Editing a minibinder against a GNAT family acetyltransferase

The target is an acetyltransferase (GNAT) family protein from Gammaproteobacteria.

Target sequence: MEVSFLADYPQYAEQIAHWYFEQWGYLVPEITIGTVKENVLRKAQSRNDIPLIFVIHQQDKPIGAIELKYRENANHPDYEHWIGGVYVSPEFRGKGVAGHLLETAKKHARQLGLTKLYLQCEDDYIGLYRKYGFHALHRTNHGVMSTTVMLWNVCEEKNDKTAEHDDA

Starting binder: SQNRRNFRALLEFARSGPGFGTLHKADVDDPEVARRIEERHERMRRRFQEAWESLTPEQRREVLKALGLL

Computed backbone of the complex, before any changes:
């Protein structure tokens, strides 16, 4: 299994659009699968320009996706860069696939010079994101949902490596 | 008011785009947890639909503009 830029595998945009449409696309009648696919393809134009999508795939089959995006929650305009769109195909859940996506996105964010990544999630997922270096900040509202904002801080990760050395 | 809260919620959703970043379909293999998540998501979808139905024509136009559909 391999994590790649969607820009390098744009043929996977249709499947990602179906995943996203299945979850939220019909909430406003004018949103169609075509609308969602156009949005996904706009995130398949560059390896370096946010917003962008990573796809994880195996044997010519996409099995999950993750986004790096701007300002996912308008209630927090100072939170600039976000992880979003985290999806893993049902048959690949519980196998660490989300971890591969998250670590790839974090590595690329560091290469882009970003210092913080935010995400928002339901409480059921807080444990997953903690495992991959995020910590809970506070509750928020997003649309009709209540979610927890979580943060990964690049400088804090460097400090963690220093702390592990000190423990030795 | 409820109408203003509904309008604000849908406008925020539109500004976030269709990749609504709280799609939490990852690394949950416990059937009880997965079922609870899906039931909650179904309730949220219904709340979004009800919010849309409550909007005035002017408010709906603003949401569609934010989505890039107008």
């Amino acid at each position: 299994m391999e994590v790649s830029f969607l820009a390098d595998y744009p043929q996977y945009a249709e499947q990602i659009a179906h995943w996203y449409f299945e979850q939220w696309g019909y909430l406003v009648p004018e949103i169609t699968i075509g609308t969602v696919k156009e949005n996904v393809l706009r995130k398949a134009q560059s390896r370096n320009d946010i917003p962008l999508i990573f796809v994880i795939h195996q044997q010519d089959k996409p099995i999950g996706a993750i986004e790096l995006k701007y300002r996912e929650n308008a209630n927090h305009p100072d939170y600039e860069h976000w992880i979003g769109g985290v999806y893993v195909s049902p048959e690949f859940r519980g196998k660490g696939v989300a971890g591969h996506l998250l670590e790839t996105a974090k590595k690329h964010a560091r290469q882009l010079g970003l210092t913080k990544l935010y995400l928002q999630c339901e409480d059921d997922y807080i444990g997953l994101y903690r495992k991959y270096g995020f910590h809970a900040l506070h509750r928020t509202n997003h649309g009709v949902m209540s979610t927890t904002v979580m943060l990964w801080n690049v400088c804090e990760e460097k400090n963690d490596k220093t702390a592990e050395h000190d423990d030795a | 008011s409820q109408n203003r809260r509904n309008f604000r919620a849908l406008l925020e959703f539109a500004r976030s785009g269709p990749g609504f970043g709280t799609l939490h379909k990852a690394d949950v293999d416990d059937p009880e947890v997965a079922r609870r998540i899906e039931e909650r998501h179904e309730r949220m979808r219904r709340r979004f639909q009800e919010a849309w139905e409550s909007l005035t024509p002017e408010q709906r136009r603003e949401v569609l503009k934010a989505l890039g559909l107008l």

Every structure and binding outcome here is predicted by computation, and none is measured.

Step 1 is A9V+R47K. Binder Ala9 rests on target Gly143, and binder Arg47 lies against target Val144, hydrogen bonding to its backbone. Predicted affinity holds level, and the starting design remains the incumbent. Val9 adds a contact with Val144 while Lys47 loses its hold, so the edits may offset each other.

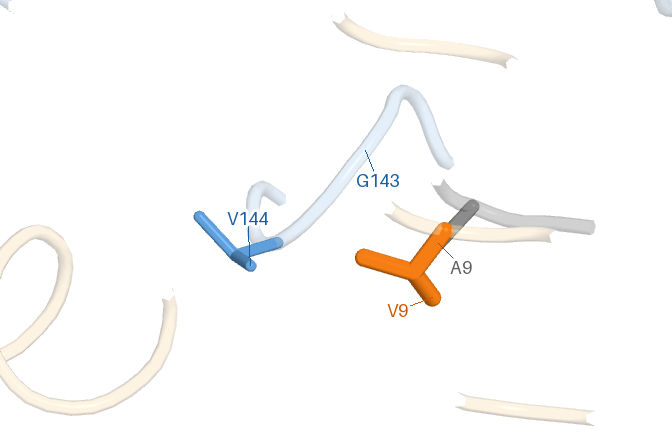
A9V near target Gly143 and Val144, with the old side chain gray, the new one orange and target residues blue. The close-ups each come from a single predicted structure, whose polar contacts are dashed; the text goes by what most predictions agree on, which may be fewer bonds.

Step 2 is E12D+K25P. Binder Glu12 hydrogen bonds to the target's Gly143 backbone. Binder Lys25 touches target Gln23, Tyr87 and Arg93 and pairs backbones with Val88. Computed binding goes down. Asp12 loses the Gly143 bond, probably for lack of reach. Pro25 gains a bond to Arg93 but has no amide hydrogen and gives up the Val88 pairing.

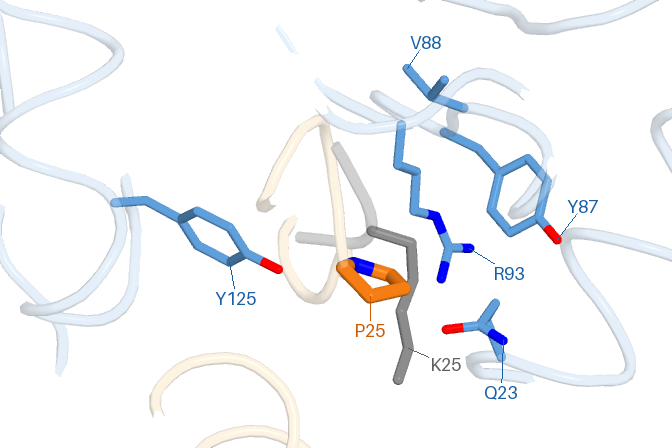
K25P near target Tyr87, Val88 and Arg93.

Step 3 tries K25F+V28D+M44K. Alongside that same Lys25, it changes binder Val28, against target Tyr125, and binder Met44, against target Met145. The variant ranks worse. Phe25 trades its contacts for a backbone bond to Tyr125, and Asp28 leaves that ring. Lys44 forms a salt bridge with target Glu122, but binder His41 loses its bond to that acid. Any of these could be the cost.

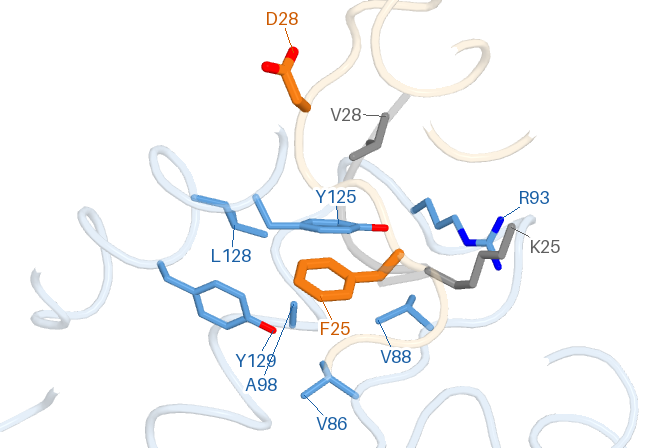
K25F and V28D near target Val88, Arg93 and Tyr125.

Step 4, R47A+L64F, replaces binder Arg47 at target Val144 and binder Leu64 at target Glu30. The pair is expected to hurt. Ala47 makes no lasting contact. Phe64 stays on Glu30, but binder Leu69 comes off it, perhaps displaced by the ring.

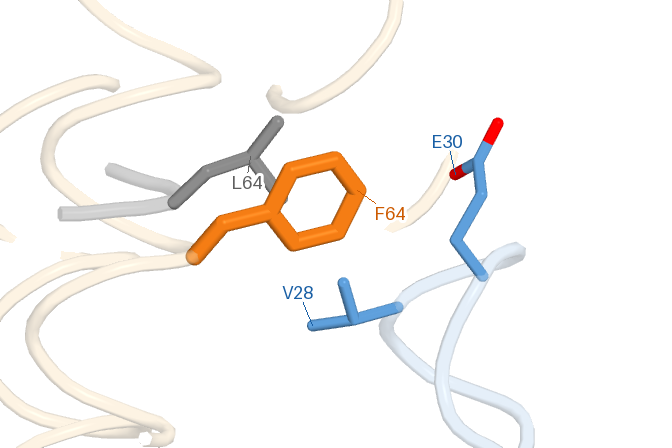
L64F near target Val28 and Glu30.

Step 5 is F20I+R45K. Binder Phe20 grazes target Trp24, while binder Arg45 hydrogen bonds to target Gln23 and lies along Tyr26 and Leu27. The ranking hardly moves. Ile20 finds target Tyr20 and Lys45 keeps only Tyr26, so a hydrophobic gain may balance the lost bonds.

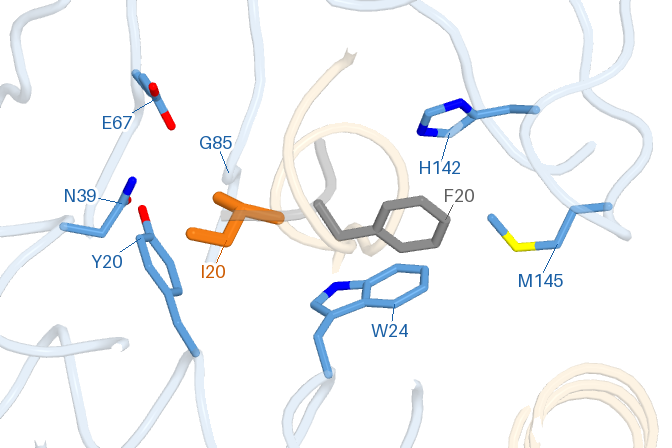
F20I near target Tyr20 and Trp24.

Step 6 is G19N+M44K. Binder Gly19 sits loosely by target Asn39, Glu67 and Lys69, and binder Met44 meets target Met145. Predicted affinity falls. Asn19 bonds to Lys69, and Lys44 again takes Glu122 while binder His41 lets go. The lysine may merely compete for an acid that already has partners, or the loop may need its glycine.

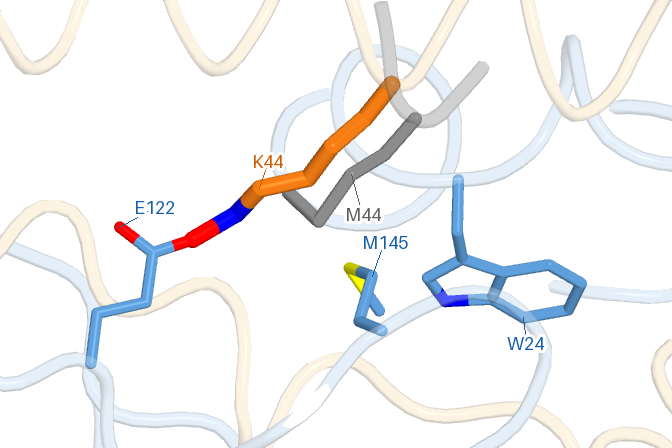
M44K near target Glu122 and Met145.

Step 7 combines T22H+D29T+L69N. Binder Thr22 touches target Gln120, His142 and Met145, binder Asp29 touches target Gly94, and binder Leu69 touches target Glu30. Computed binding is essentially unchanged. His22 settles by Glu122 and Met145, Thr29 shifts to Arg93, and Asn69 nearly leaves the target. The old contacts appear replaceable in this setting.

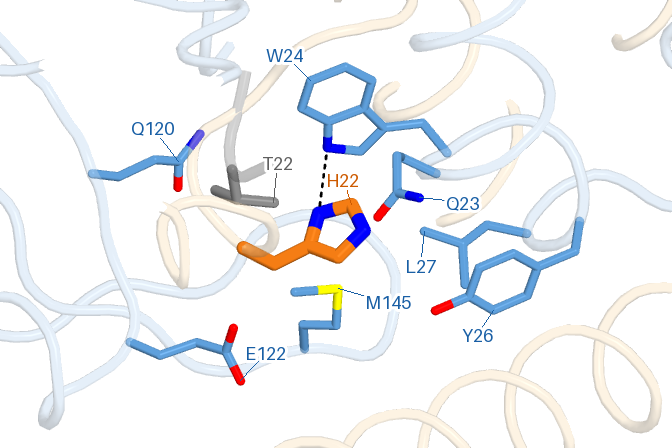
T22H near target Gln120, Glu122 and Met145.

Step 8, E12Q+R47W, changes the binder residues bonded to the target's Gly143 and Val144 backbones. It ranks about even with the incumbent. Gln12 keeps its bond and adds target Asn73 and Asn141, while Trp47 lies on Val144 without bonding. The added bonds bring no net gain, perhaps because water serves these polar groups as well.

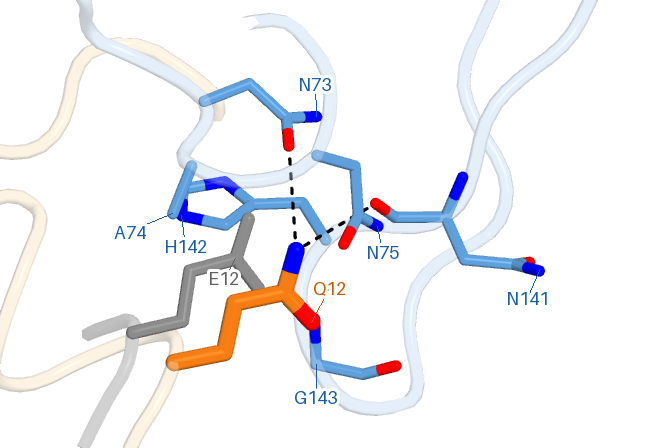
E12Q near target Asn73, Asn141 and Gly143.

Step 9 is G21D+M44L. Binder Gly21 only skims target Lys69, Glu72, Gly84 and Gly85, and binder Met44 rests on target Met145. Predicted affinity rises, and both edits enter the incumbent. Asp21 forms a salt bridge with Lys69 and contacts target Tyr20 and Gly85, despite the like charges of Glu67 and Glu72 nearby. Leu44 covers both Val144 and Met145. An anchored loop and better hydrophobic cover are both plausible causes.

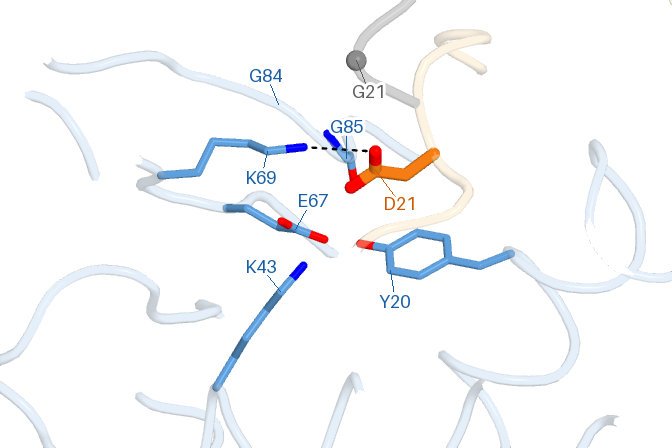
G21D near target Tyr20, Glu67 and Lys69, with the old binder overlaid on the new pose.

Step 10 tries P18G+L23F+Q49D. Binder Pro18 now meets target Asn39 and Lys43, binder Leu23 meets target Trp24 and Met145, and binder Gln49 meets target Leu27. Computed binding goes down sharply. Gly18 and Asp49 lose their partners, while Phe23 keeps both. Exchanging a rigid proline for glycine may loosen the loop, and the larger ring may crowd it.

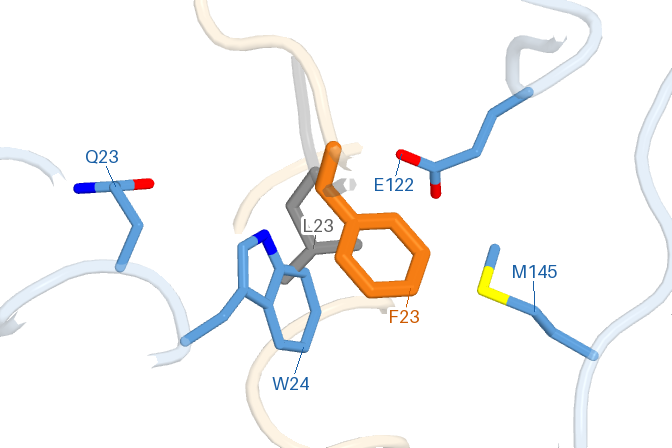
L23F near target Trp24 and Met145.

Step 11 is A9M+F20V. Binder Ala9 is on target Gly143, and binder Phe20 now reaches target Ile31 and Val36. This design ranks worse. Met9 moves to Val144, and Val20 only brushes Trp24. In this pose valine seems too short to replace the ring, though the methionine may also cost something.

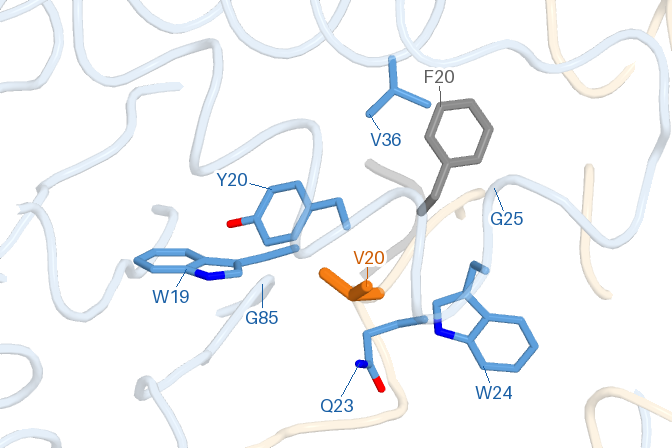
F20V near target Tyr20, Trp24 and Val36.

Step 12 is G19M+K25L. Binder Gly19 is loosely beside target Asn39. Binder Lys25 touches target Gln23 and Tyr87 and pairs backbones with Val86 and Val88. The edits are expected to hurt. Met19 finds little to hold, and Leu25 keeps the pairing but loses Gln23. Binder Asp21 and His24 also shed contacts, suggesting a shifted loop.

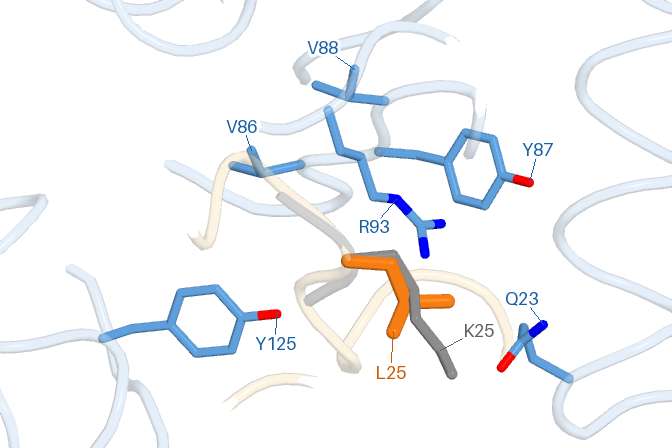
K25L near target Gln23, Val86, Tyr87 and Val88.

Step 13 is R45H+L69N. Binder Arg45 bonds to the target's Gln23 backbone and lies over Trp24, Tyr26 and Leu27. Binder Leu69 now covers target Glu30, Ile31 and Thr35. Predicted affinity falls. His45 keeps much the same partners, but Asn69 detaches. L69N was tolerated in step 7, so the leucine may matter more with this broader footing.

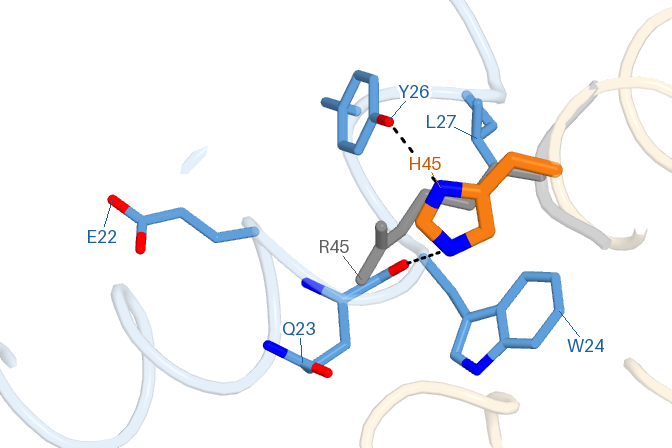
R45H near target Gln23, Trp24, Tyr26 and Leu27.

Step 14 combines F20V+T22R+F48H. Binder Phe20 contacts target Ile31 and Val36, binder Thr22 bonds to target Trp24 and touches His142, and binder Phe48 lies on target Trp24, Leu27 and Val28. Computed binding goes up, and all three edits carry forward. Val20 now nestles among target Tyr20, Trp24, Gly25, Val28, Ile31 and Val36. Arg22 bonds to His142, and His48 bonds to the Tyr26 and Leu27 backbones. The same valine found little in step 11, so its fit probably depends on the accompanying edits.

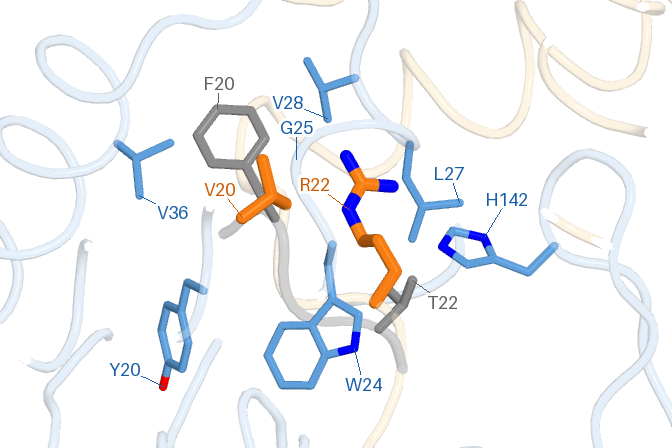
F20V and T22R near target Trp24, Val28, Val36 and His142.

Step 15 is K25V+R45L. Binder Lys25 pairs with target Val86 and Val88 and lies by Tyr87 and the like-charged Arg93. Binder Arg45 rests on target Tyr26. The variant ranks far worse. Val25 loses the Val88 pairing, Leu45 moves to Leu27, and binder Val20 slips off target Val28, Ile31 and Val36. The disturbance seems to spread along the loop, though either edit could start it.

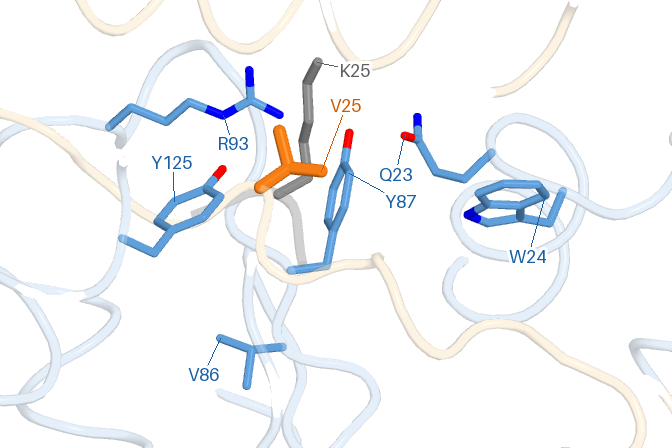
K25V near target Val86, Tyr87 and Arg93.

Step 16, K25A+V28I, changes that same Lys25 and binder Val28, still against target Tyr125. Predicted affinity rises, making this the incumbent. Ala25 keeps both backbone pairings and Tyr87 without placing a positive charge by Arg93, and Ile28 stays on Tyr125. Other uncharged residues at position 25 appeared in losing designs, so small size may matter as well as charge. The larger Ile28 could also contribute.

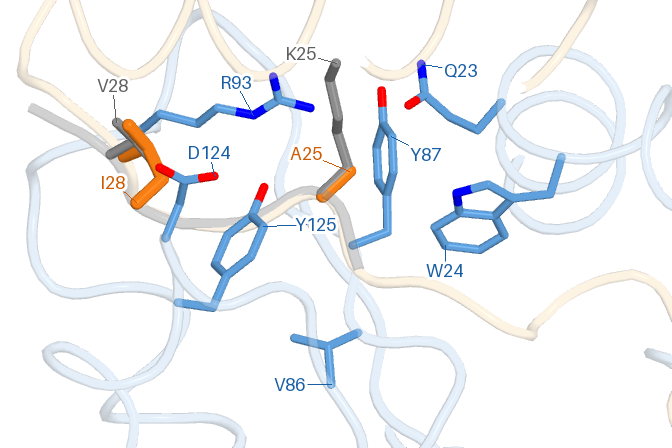
K25A and V28I near target Val86, Tyr87, Arg93 and Tyr125.

Step 17 is L23N+L67H. Binder Leu23 sits among target Trp24, Leu27, Glu122 and Met145, and binder Leu67 touches target Val28. Computed binding goes down. His67 keeps its partner, but Asn23 withdraws from the largely hydrophobic pocket, which likely suits a polar amide poorly.

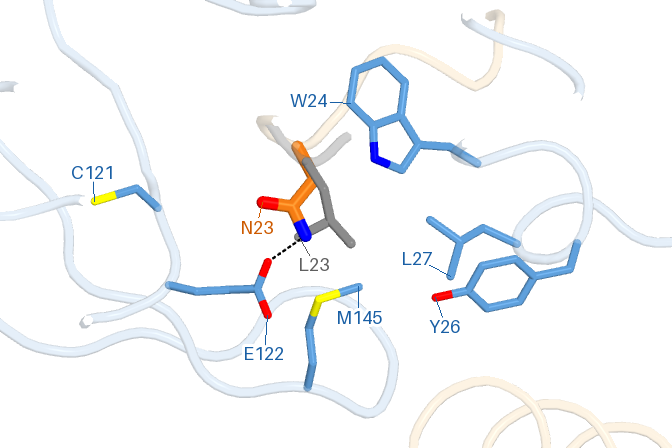
L23N near target Trp24, Leu27 and Met145.

Step 18 is A9M+V33A. Binder Ala9 touches target Gly143, and binder Val33 touches target Asp124. The change is expected to hurt. Met9 adds Val144, but binder Glu12 loses its bonds to His142 and Gly143, and Ala33 scarcely reaches Asp124. Methionine may push the first helix out of place.

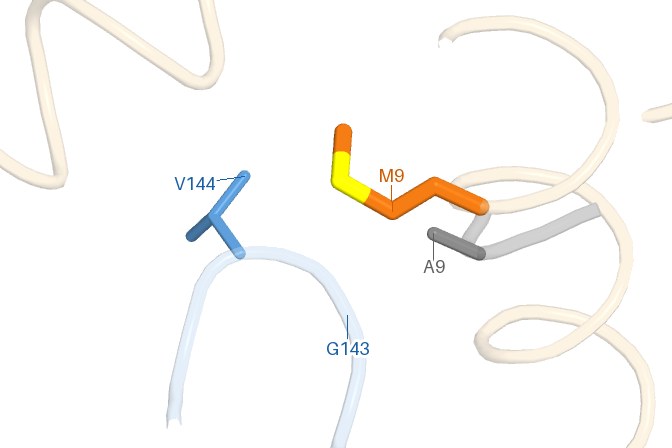
A9M near target Gly143 and Val144.

Step 19 is R40K+L64S. Binder Arg40 forms salt bridges with target Glu122 and Asp124, and binder Leu64 lies on target Glu30. The result ranks worse. Lys40 holds only Asp124, and Ser64 loses contact. Arginine's broad charged group probably spans the acids better, although the lost leucine may share the cost.

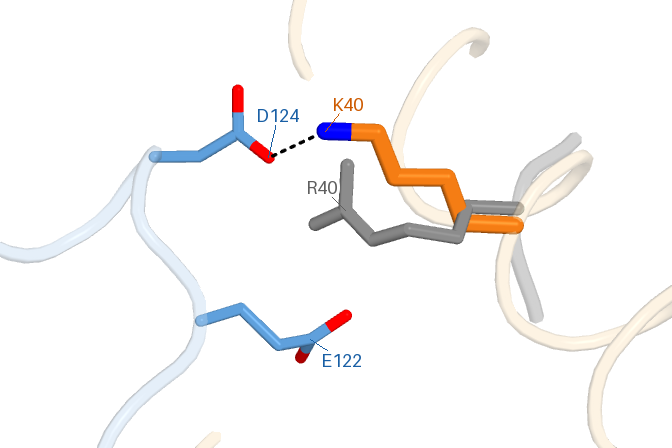
R40K near target Glu122 and Asp124.

The best design comes from step 16 and carries F20V+G21D+T22R+K25A+V28I+M44L+F48H. It ranks far better than the start, with a confidently predicted interface.

Final binder: SQNRRNFRALLEFARSGPGVDRLHAADIDDPEVARRIEERHERLRRRHQEAWESLTPEQRREVLKALGLL

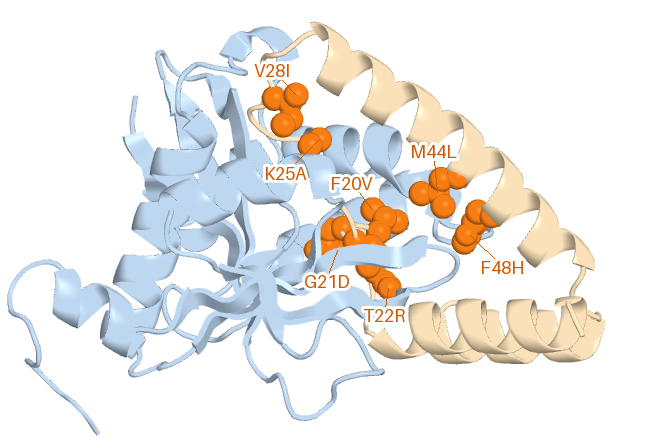
The final complex, with the target pale blue, the binder pale orange and the changed side chains as orange spheres.

The predictions favor a binder whose central loop fits closely along the target. Binder positions 20 and 23 take compact hydrophobic side chains around target Trp24, with valine at 20 favored only alongside Arg22 and His48. Position 21 suits an acid facing target Lys43 and Lys69. Position 25 suits a small residue that preserves backbone pairing with target Val86 and Val88, and position 28 a branched hydrophobe against target Tyr125.

On the binder's second helix, the predictions favor Arg40 and His41 at the target's Glu122 and Asp124 patch, leucine at 44 against target Met145, and histidine at 48 bonding to the target's Leu27 backbone. Binder leucines 64, 67 and 69 cover target Val28, Glu30 and Ile31.

Lower-ranked designs suggest avoiding methionine at binder position 9, replacement of Pro18 or Gly19, a polar or aromatic residue at 23, proline or larger hydrophobes at 25, and lysine at 44. These edits all came in combinations, so their individual effects remain inferences.